# Side-chain replacements in a minibinder against a phage acetyltransferase

The target was an acetyltransferase, or possibly one domain of it, from an unclassified member of the Caudoviricetes, the tailed phages.

Target sequence: MEDGTHEFKYESASCDVVIRKGVAKVLYVYSKHRGRGHAKGLLRRVTEWADENGLELTLTAQGYGGPVQTMLDQNQLIKFYESFGFERADDEGCMTHVEMIRRVA

The site comprised a face of β-strands with neighbouring loops and a short helical stretch. It presented nonpolar side chains (Val18, Val23, Leu27), two tyrosines (Tyr28, Tyr30), and both acidic and basic residues.

Starting binder, 87 residues: EEEEEEEASEEEEDRLFRKFRKLARKLQKRFKKIESEKEARKLFLRVFFRFARKNGVTSRQAQRLLGFFYGNFLDEFEFLKRADRFQ

Folding the sequences together gives this model.
């Protein structure tokens, strides 16, 4: 997969997936209308795309205190990403920044 | 009434979010010429506050926008520089 930034949109939700040297990071996960499944639909599209391209995904889960990213607290945000196959990958439990990795399904 | 004012504020904040996101995405191109997090931080803040002044962003709006974009911007910078450290 070539380096670059891929923008994903679904309803009022959006994010970028940045690829560099075969590693991908999901960034700028945003939804204007929350609680309506928009971010869920967005992540479904991102993960389906990643699987089609054999692409492992990473992200940093940072929930509480994020003004426009999400209304979920940190545990809820982690569980949300886990429902898409993301797993904690941090070596030390930073409660405000949780690194997560999703293997190709 | 109060609900309508709150919704209008959320619509304006969303508009500002989307407008700044386009600008922030362009800053990614500059990461190749920036070696330190300090330089990346300075670049981001300069661009962000210029945007805030130009668009009449209130202090509350600026705090919320900054909280979202600053963290993601620095995470992106670190990710790209970490990936490039390999020979």

The binder engaged the target through helices 1 and 3. Each step modified the incumbent, the best design up to that point, and was compared with it. All structures and effects on binding were computed, with outcomes reflecting how a model rated the interface rather than any measurement.

## Step 1: D75A/F79K

D75A/F79K, both in helix 3, was predicted to bind far worse, and the variant could not be placed reliably. Binder Asp75 had only grazed the target, whereas Phe79 had rested against target Val18, Arg20, Val23, Ala24 and Lys25. Lysine probably suited this greasy, positively bordered patch poorly.

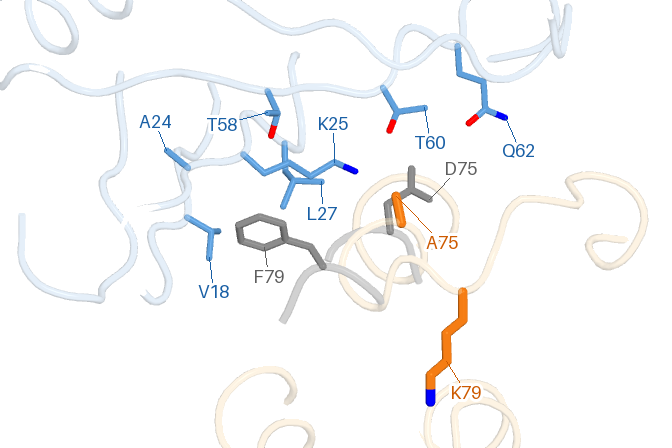
F79K/D75A superposed on the incumbent's pose near target Val18, Lys25 and Leu27, with old side chains gray, new ones orange and target residues blue. Dashes in these pictures mark polar contacts in a single prediction; the text counts only contacts that most of the models share.

## Step 2: F69V/D75R

The helix 3 pair F69V/D75R was expected to reduce affinity. Binder Arg75 reached target Thr60 and hydrogen-bonded to His97. Val69 still touched target Tyr28, but binder Glu76 lost its hydrogen bond to that tyrosine. Valine's smaller surface or the charge reversal could have been responsible.

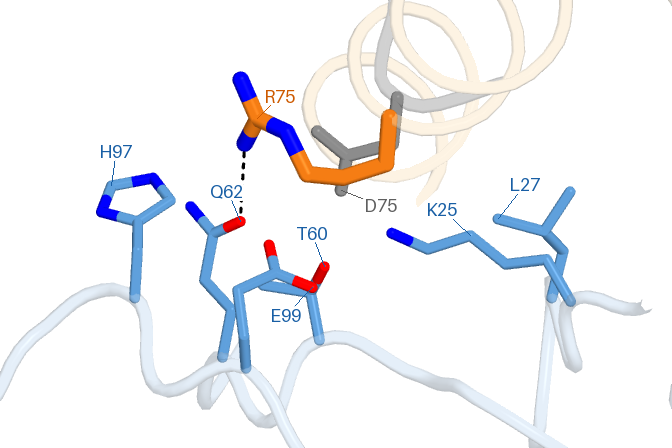
D75R with target Thr60, Gln62 and His97.

## Step 3: F73I/F79E

With F73I/F79E in helix 3, the binder was predicted to bind far worse, and no dependable complex emerged. Binder Phe73 had hydrogen-bonded to target Tyr28 through its backbone, which isoleucine could in principle also do. Exchanging the Phe79 ring for a carboxylate beside the target's valines seemed the likelier cause.

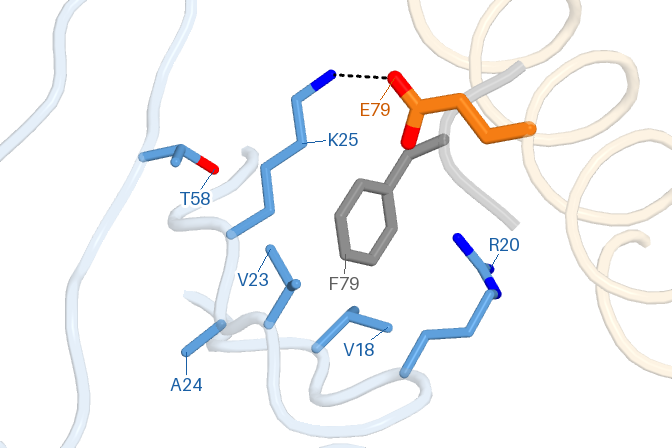
F79E with target Val18, Arg20, Val23 and Lys25.

## Step 4: D14Y/A83L

D14Y/A83L was expected to hurt binding. In binder helix 1, Tyr14 lay against target Tyr30 and Lys32 but gave up the aspartate's hydrogen bond and salt bridge to them. In helix 3, Leu83 added contacts with target Val23 and Lys21, which apparently did not compensate.

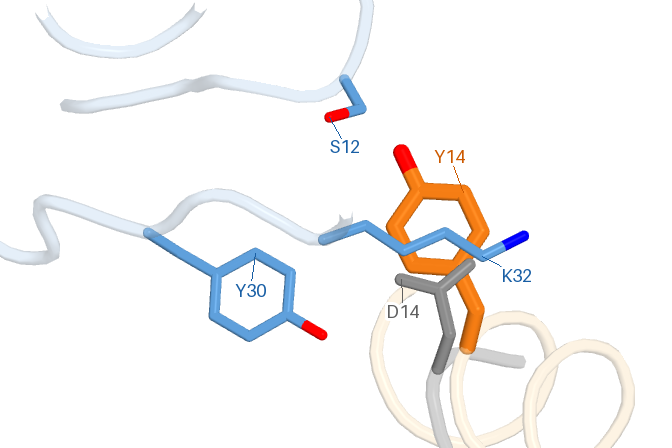
D14Y with target Tyr30 and Lys32.

## Step 5: N72D/E76A

N72D/E76A, in helix 3, left predicted affinity about the same. Binder Asp72 preserved the hydrogen bond to the backbone of target Tyr28. Ala76 still touched target Leu27 but could not hydrogen-bond to Tyr28, which binder Gln28 now did. That substitute bond, or the relocated negative charge, may have offset the loss.

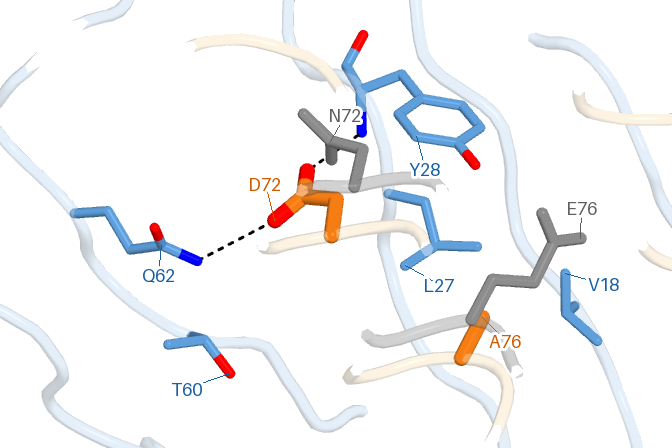
N72D/E76A with target Leu27 and Tyr28.

## Step 6: F68Y/N72I

The helix 3 variant F68Y/N72I was predicted to bind far worse. Binder Tyr68 hydrogen-bonded to the backbone of target Val29 and touched Pro67, but abandoned the phenylalanine's contacts with Tyr30 and Val68. Ile72, having no polar group, lost the bond to the backbone of target Tyr28. Either change could have been costly.

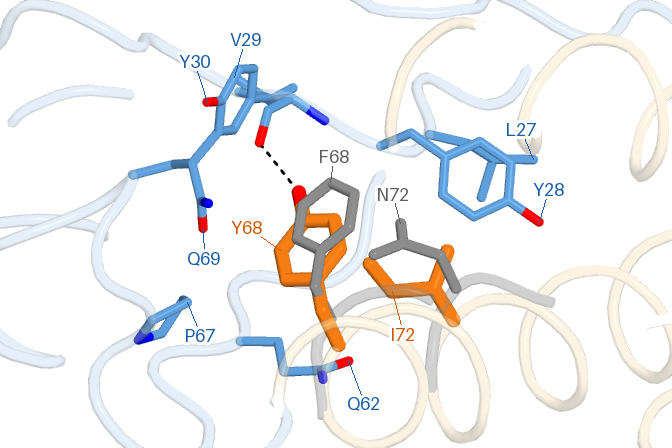
F68Y/N72I with target Tyr28, Val29, Tyr30 and Pro67.

## Step 7: R21K/A24L

R21K/A24L, in helix 1, was expected to enhance affinity and became the incumbent. Binder Lys21 kept the salt bridge to target Asp16, relinquished the arginine's hydrogen bonds to Ser14 and Cys15, and settled against Tyr28. Leu24 also reached that ring, which alanine had not. Fuller burial of the tyrosine plausibly explained the gain, though neither replacement was tested alone.

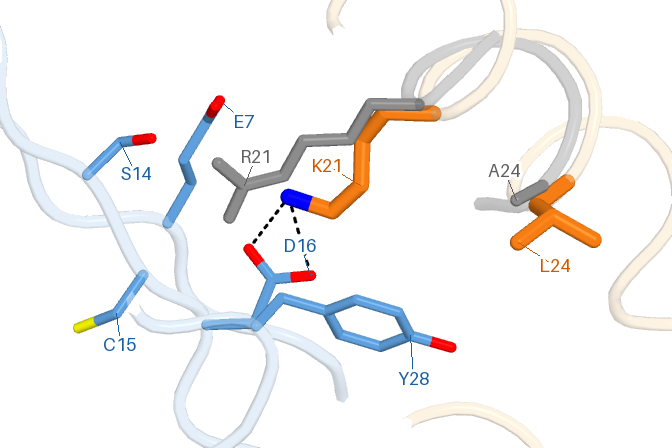
R21K/A24L with target Ser14, Asp16 and Tyr28.

## Step 8: N72Q/E76Q

Introducing N72Q/E76Q into helix 3 was expected to hurt binding. Both glutamines maintained hydrogen bonds to target Tyr28, while binder Gln28 lost one to target Thr5. These contacts offered little explanation, although removing an acid near the target's basic residues may have mattered.

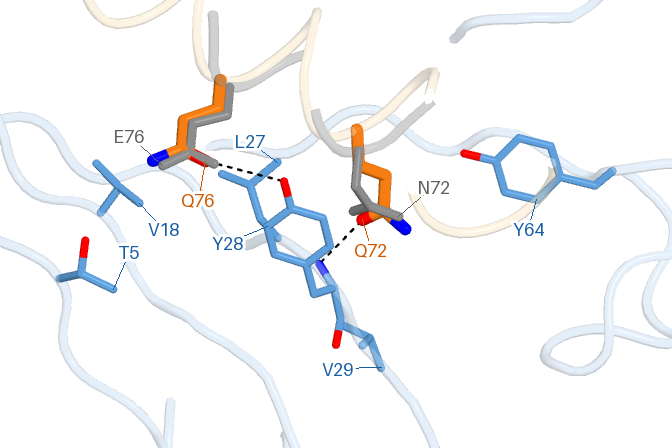
E76Q/N72Q with target Val18, Leu27 and Tyr28.

## Step 9: L65M/A83Q

L65M/A83Q, in helix 3, made little difference to predicted binding. Binder position 65 stayed clear of the target with either side chain. The longer Gln83 touched target Val23 as well as Arg20, without evident benefit.

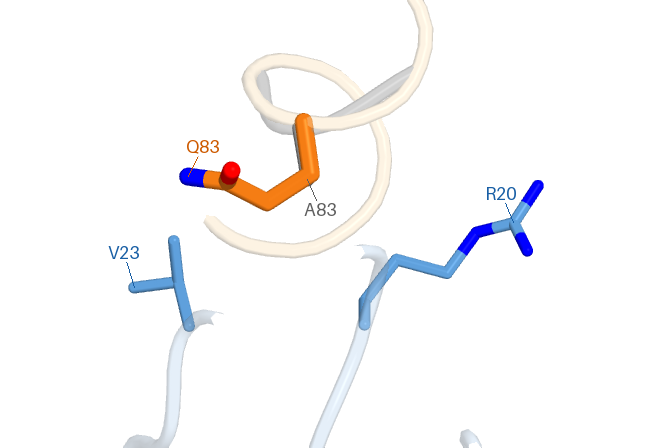
A83Q with target Arg20 and Val23.

## Step 10: K21M/F79Q

The K21M/F79Q variant was predicted to bind far worse, and its placement was uncertain. Methionine in helix 1 could not reproduce the salt bridge to target Asp16, and glutamine in helix 3 removed the ring from the patch around target Val18. Positive, negative and neutral polar replacements of binder Phe79 had now all accompanied large predicted losses, suggesting a need for hydrophobic bulk.

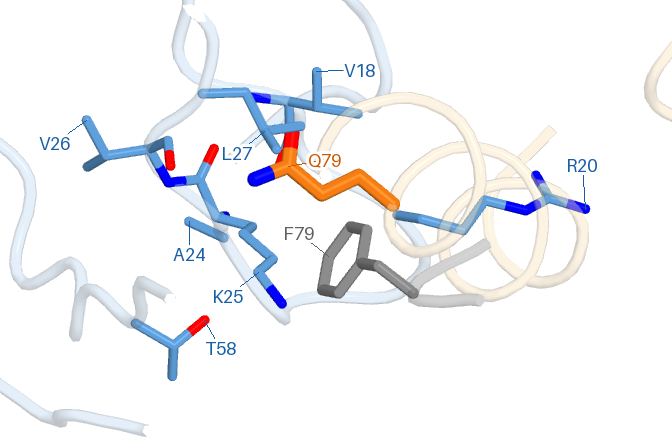
F79Q superposed on the incumbent's pose near target Val18, Ala24 and Lys25.

## Step 11: E13H/K32N

E13H/K32N, in helix 1, was expected to help binding and was carried forward as the incumbent. Binder Glu13 had merely brushed target Val68, whereas histidine, able to donate or accept a hydrogen bond, formed one with target Gln69. Binder Glu10 also gained a salt bridge to target Arg34. Binder position 32 made no lasting contact before or after, although losing its positive charge may have suited this partly basic site.

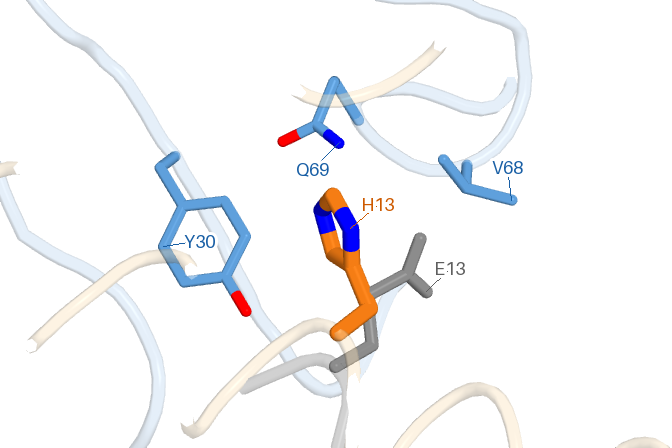
E13H with target Tyr30, Val68 and Gln69.

## Step 12: E1N/N72Q

Predicted affinity was essentially unchanged by E1N/N72Q. The binder's N-terminal residue lay away from the interface, and Gln72 in helix 3 retained the bond to the backbone of target Tyr28, although binder Leu24 and Phe68 shed some packing. This tolerance pointed toward E76Q as the liability in step 8, albeit in a different background.

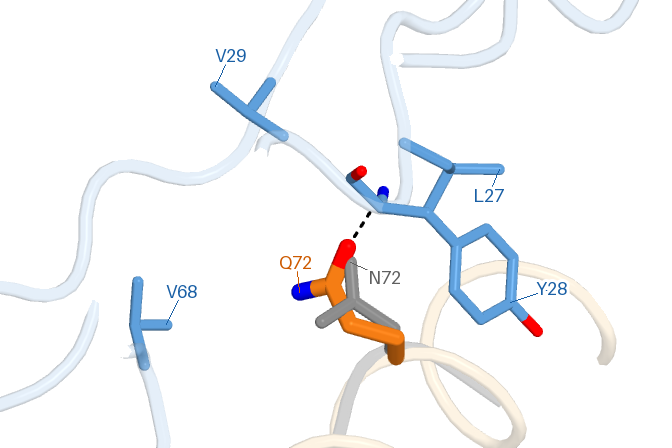
N72Q with target Leu27, Tyr28 and Val29.

## Step 13: E10A/A83Q

E10A/A83Q was expected neither to help nor to hurt appreciably. Alanine in helix 1 removed the salt bridge to target Arg34 and the contact with Val68, while Gln83 in helix 3 again reached target Val23. The bridge therefore seemed dispensable.

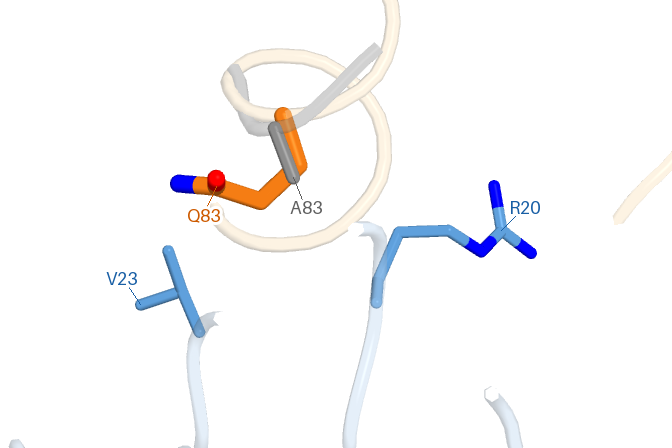
A83Q beside target Arg20 and Val23.

## Step 14: R64N/A83Q

The helix 3 pair R64N/A83Q was predicted to bind about as well as the incumbent. Binder Asn64 touched target Val68 as arginine had, suggesting that this contact needed no charge. Gln83 behaved as before, and binder Asp84 lost its salt bridge to target Lys21.

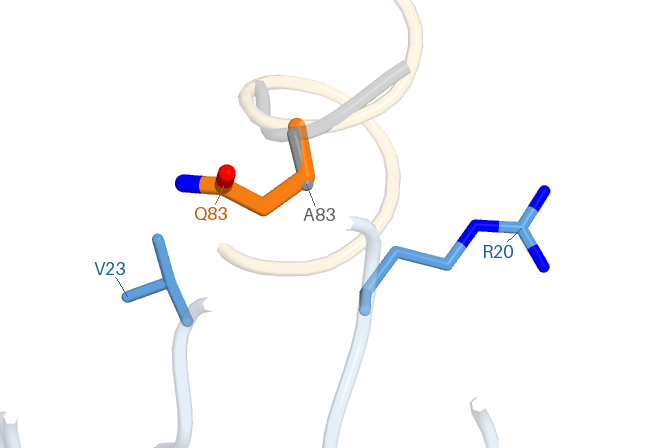
A83Q near target Arg20 and Val23.

## Step 15: D14T/E76R

D14T/E76R was expected to reduce affinity. Thr14 in helix 1 conserved the contacts with target Tyr30 and Lys32. Arg76 in helix 3 stayed against target Leu27 but lost the hydrogen bond to Tyr28, from which binder Leu24 also withdrew. Removing two acids and adding a base probably matched the target's nearby positive charges poorly.

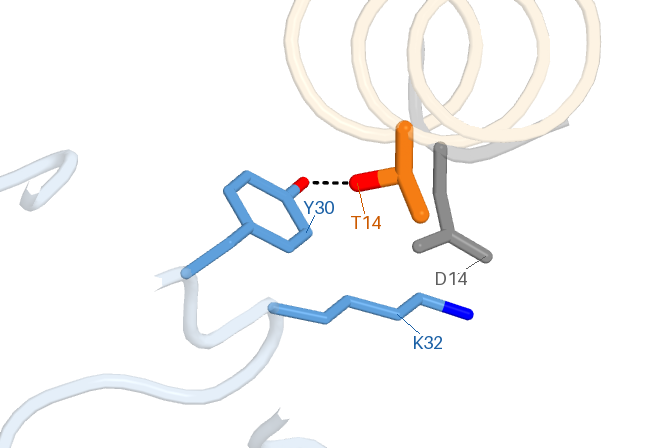
D14T with target Tyr30 and Lys32.

## Step 16: R18Y/L80V

R18Y/L80V had no clear effect on predicted binding. In helix 1, Tyr18 replaced a marginally engaged arginine, lying against target Lys9, Ser14 and Tyr30 and hydrogen-bonding to the serine. In helix 3, the smaller Val80 still met target Arg20. The contacts did not explain why the added packing brought no gain.

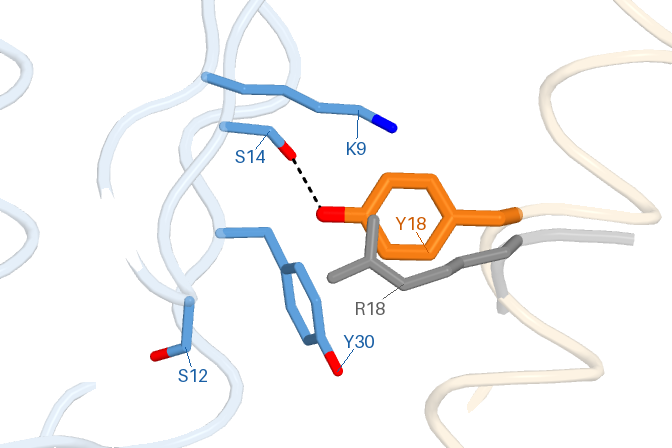
R18Y with target Lys9, Ser14 and Tyr30.

## Step 17: D14S/F17D

With D14S/F17D in helix 1, the design was predicted to bind worse. Neither new side chain engaged the target, so target Tyr30 lost both the hydrogen bond from binder Asp14 and the cover of Phe17. Binder Leu24 also left target Tyr28. Serine and aspartate were probably too small to sustain this part of the interface.

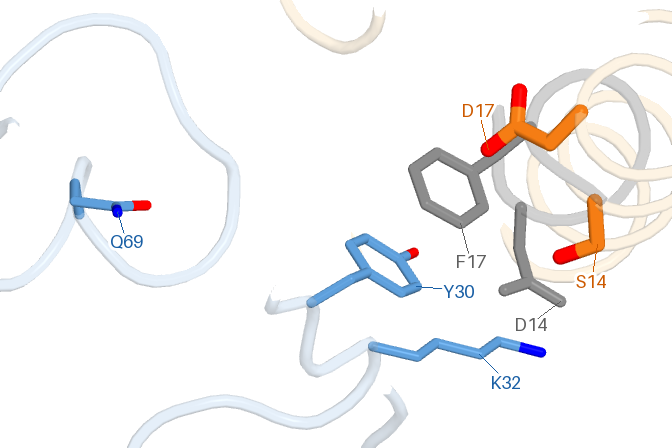
D14S/F17D with target Tyr30 and Lys32.

## Step 18: F68Y/E76L

F68Y/E76L, in helix 3, was expected to hurt binding. Binder Tyr68 shifted to target Tyr64, leaving the phenylalanine's place among Tyr28, Val29, Tyr30 and Gln69, perhaps because the hydroxyl did not fit. Leu76 touched target Val18 and Leu27 but sacrificed the charge and the hydrogen bond to Tyr28.

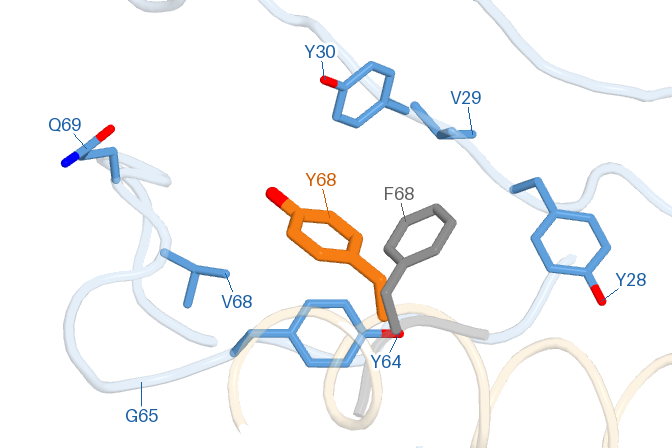
F68Y with target Tyr28, Tyr30 and Tyr64.

## Step 19: F68W/D84N

The helix 3 pair F68W/D84N was expected to reduce affinity. The bulkier binder Trp68 held target Tyr30 and Gln69 but lost Tyr28 and Val29. Asn84 exchanged salt bridges to target Arg20 and Lys21 for neutral hydrogen bonds, and binder Glu76 lost its bond to target Tyr28. Poorer shape fit and weaker charge pairing may both have contributed.

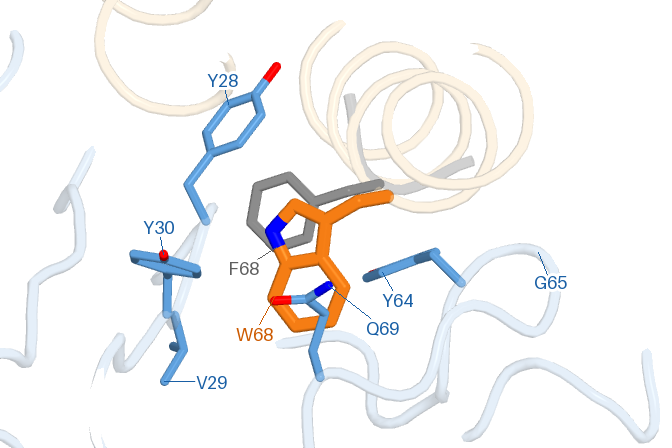
F68W with target Tyr28, Val29, Tyr30 and Gln69.

## The design carrying E13H/R21K/A24L/K32N

The best design overall combined steps 7 and 11. It was predicted to bind better than the starting binder, and its interface was modelled with confidence.

Final sequence: EEEEEEEASEEEHDRLFRKFKKLLRKLQKRFNKIESEKEARKLFLRVFFRFARKNGVTSRQAQRLLGFFYGNFLDEFEFLKRADRFQ

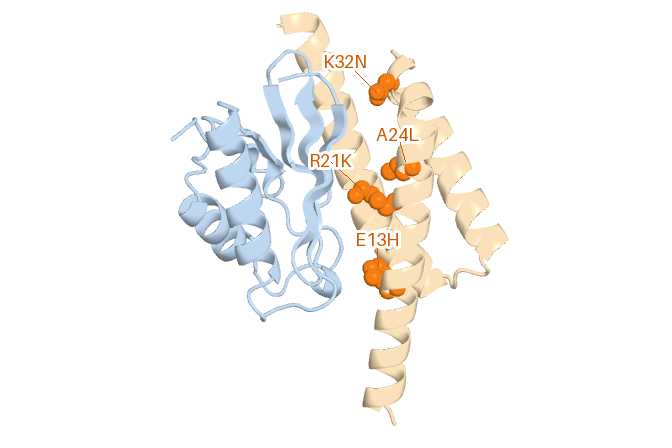
The final complex, with the target pale blue, the binder pale orange and side chains that differ from the start as orange spheres.

## What the predictions favored at this site

Because replacements came in pairs, these preferences remained inferences. The predictions favored a large hydrophobic side chain at binder position 79, over target Val18, Val23 and Ala24, and close enclosure of the target's Tyr28 and Tyr30. Binder Phe68 spanned both rings, Phe17 covered Tyr30, and Phe69, Leu24 and Lys21 gathered around Tyr28.

Polar groups were favored where they had partners. Binder position 72 accepted asparagine, aspartate or glutamine, each hydrogen-bonding to the backbone of target Tyr28. Binder Lys21 paired with target Asp16, His13 with Gln69, Asp14 with Tyr30, and Asp84 with Arg20 and Lys21. Losing binder Glu76 was tolerated only when an acid appeared at position 72.

The predictions argued against polar residues at binder position 79, tyrosine or tryptophan at 68, a nonpolar residue at 72, stripping the contacts around target Tyr30, and removing negative charge from the binding face of helix 3. Binder positions 1, 10, 18, 64, 65, 80 and 83 tolerated change, but extra contacts there brought no predicted gain.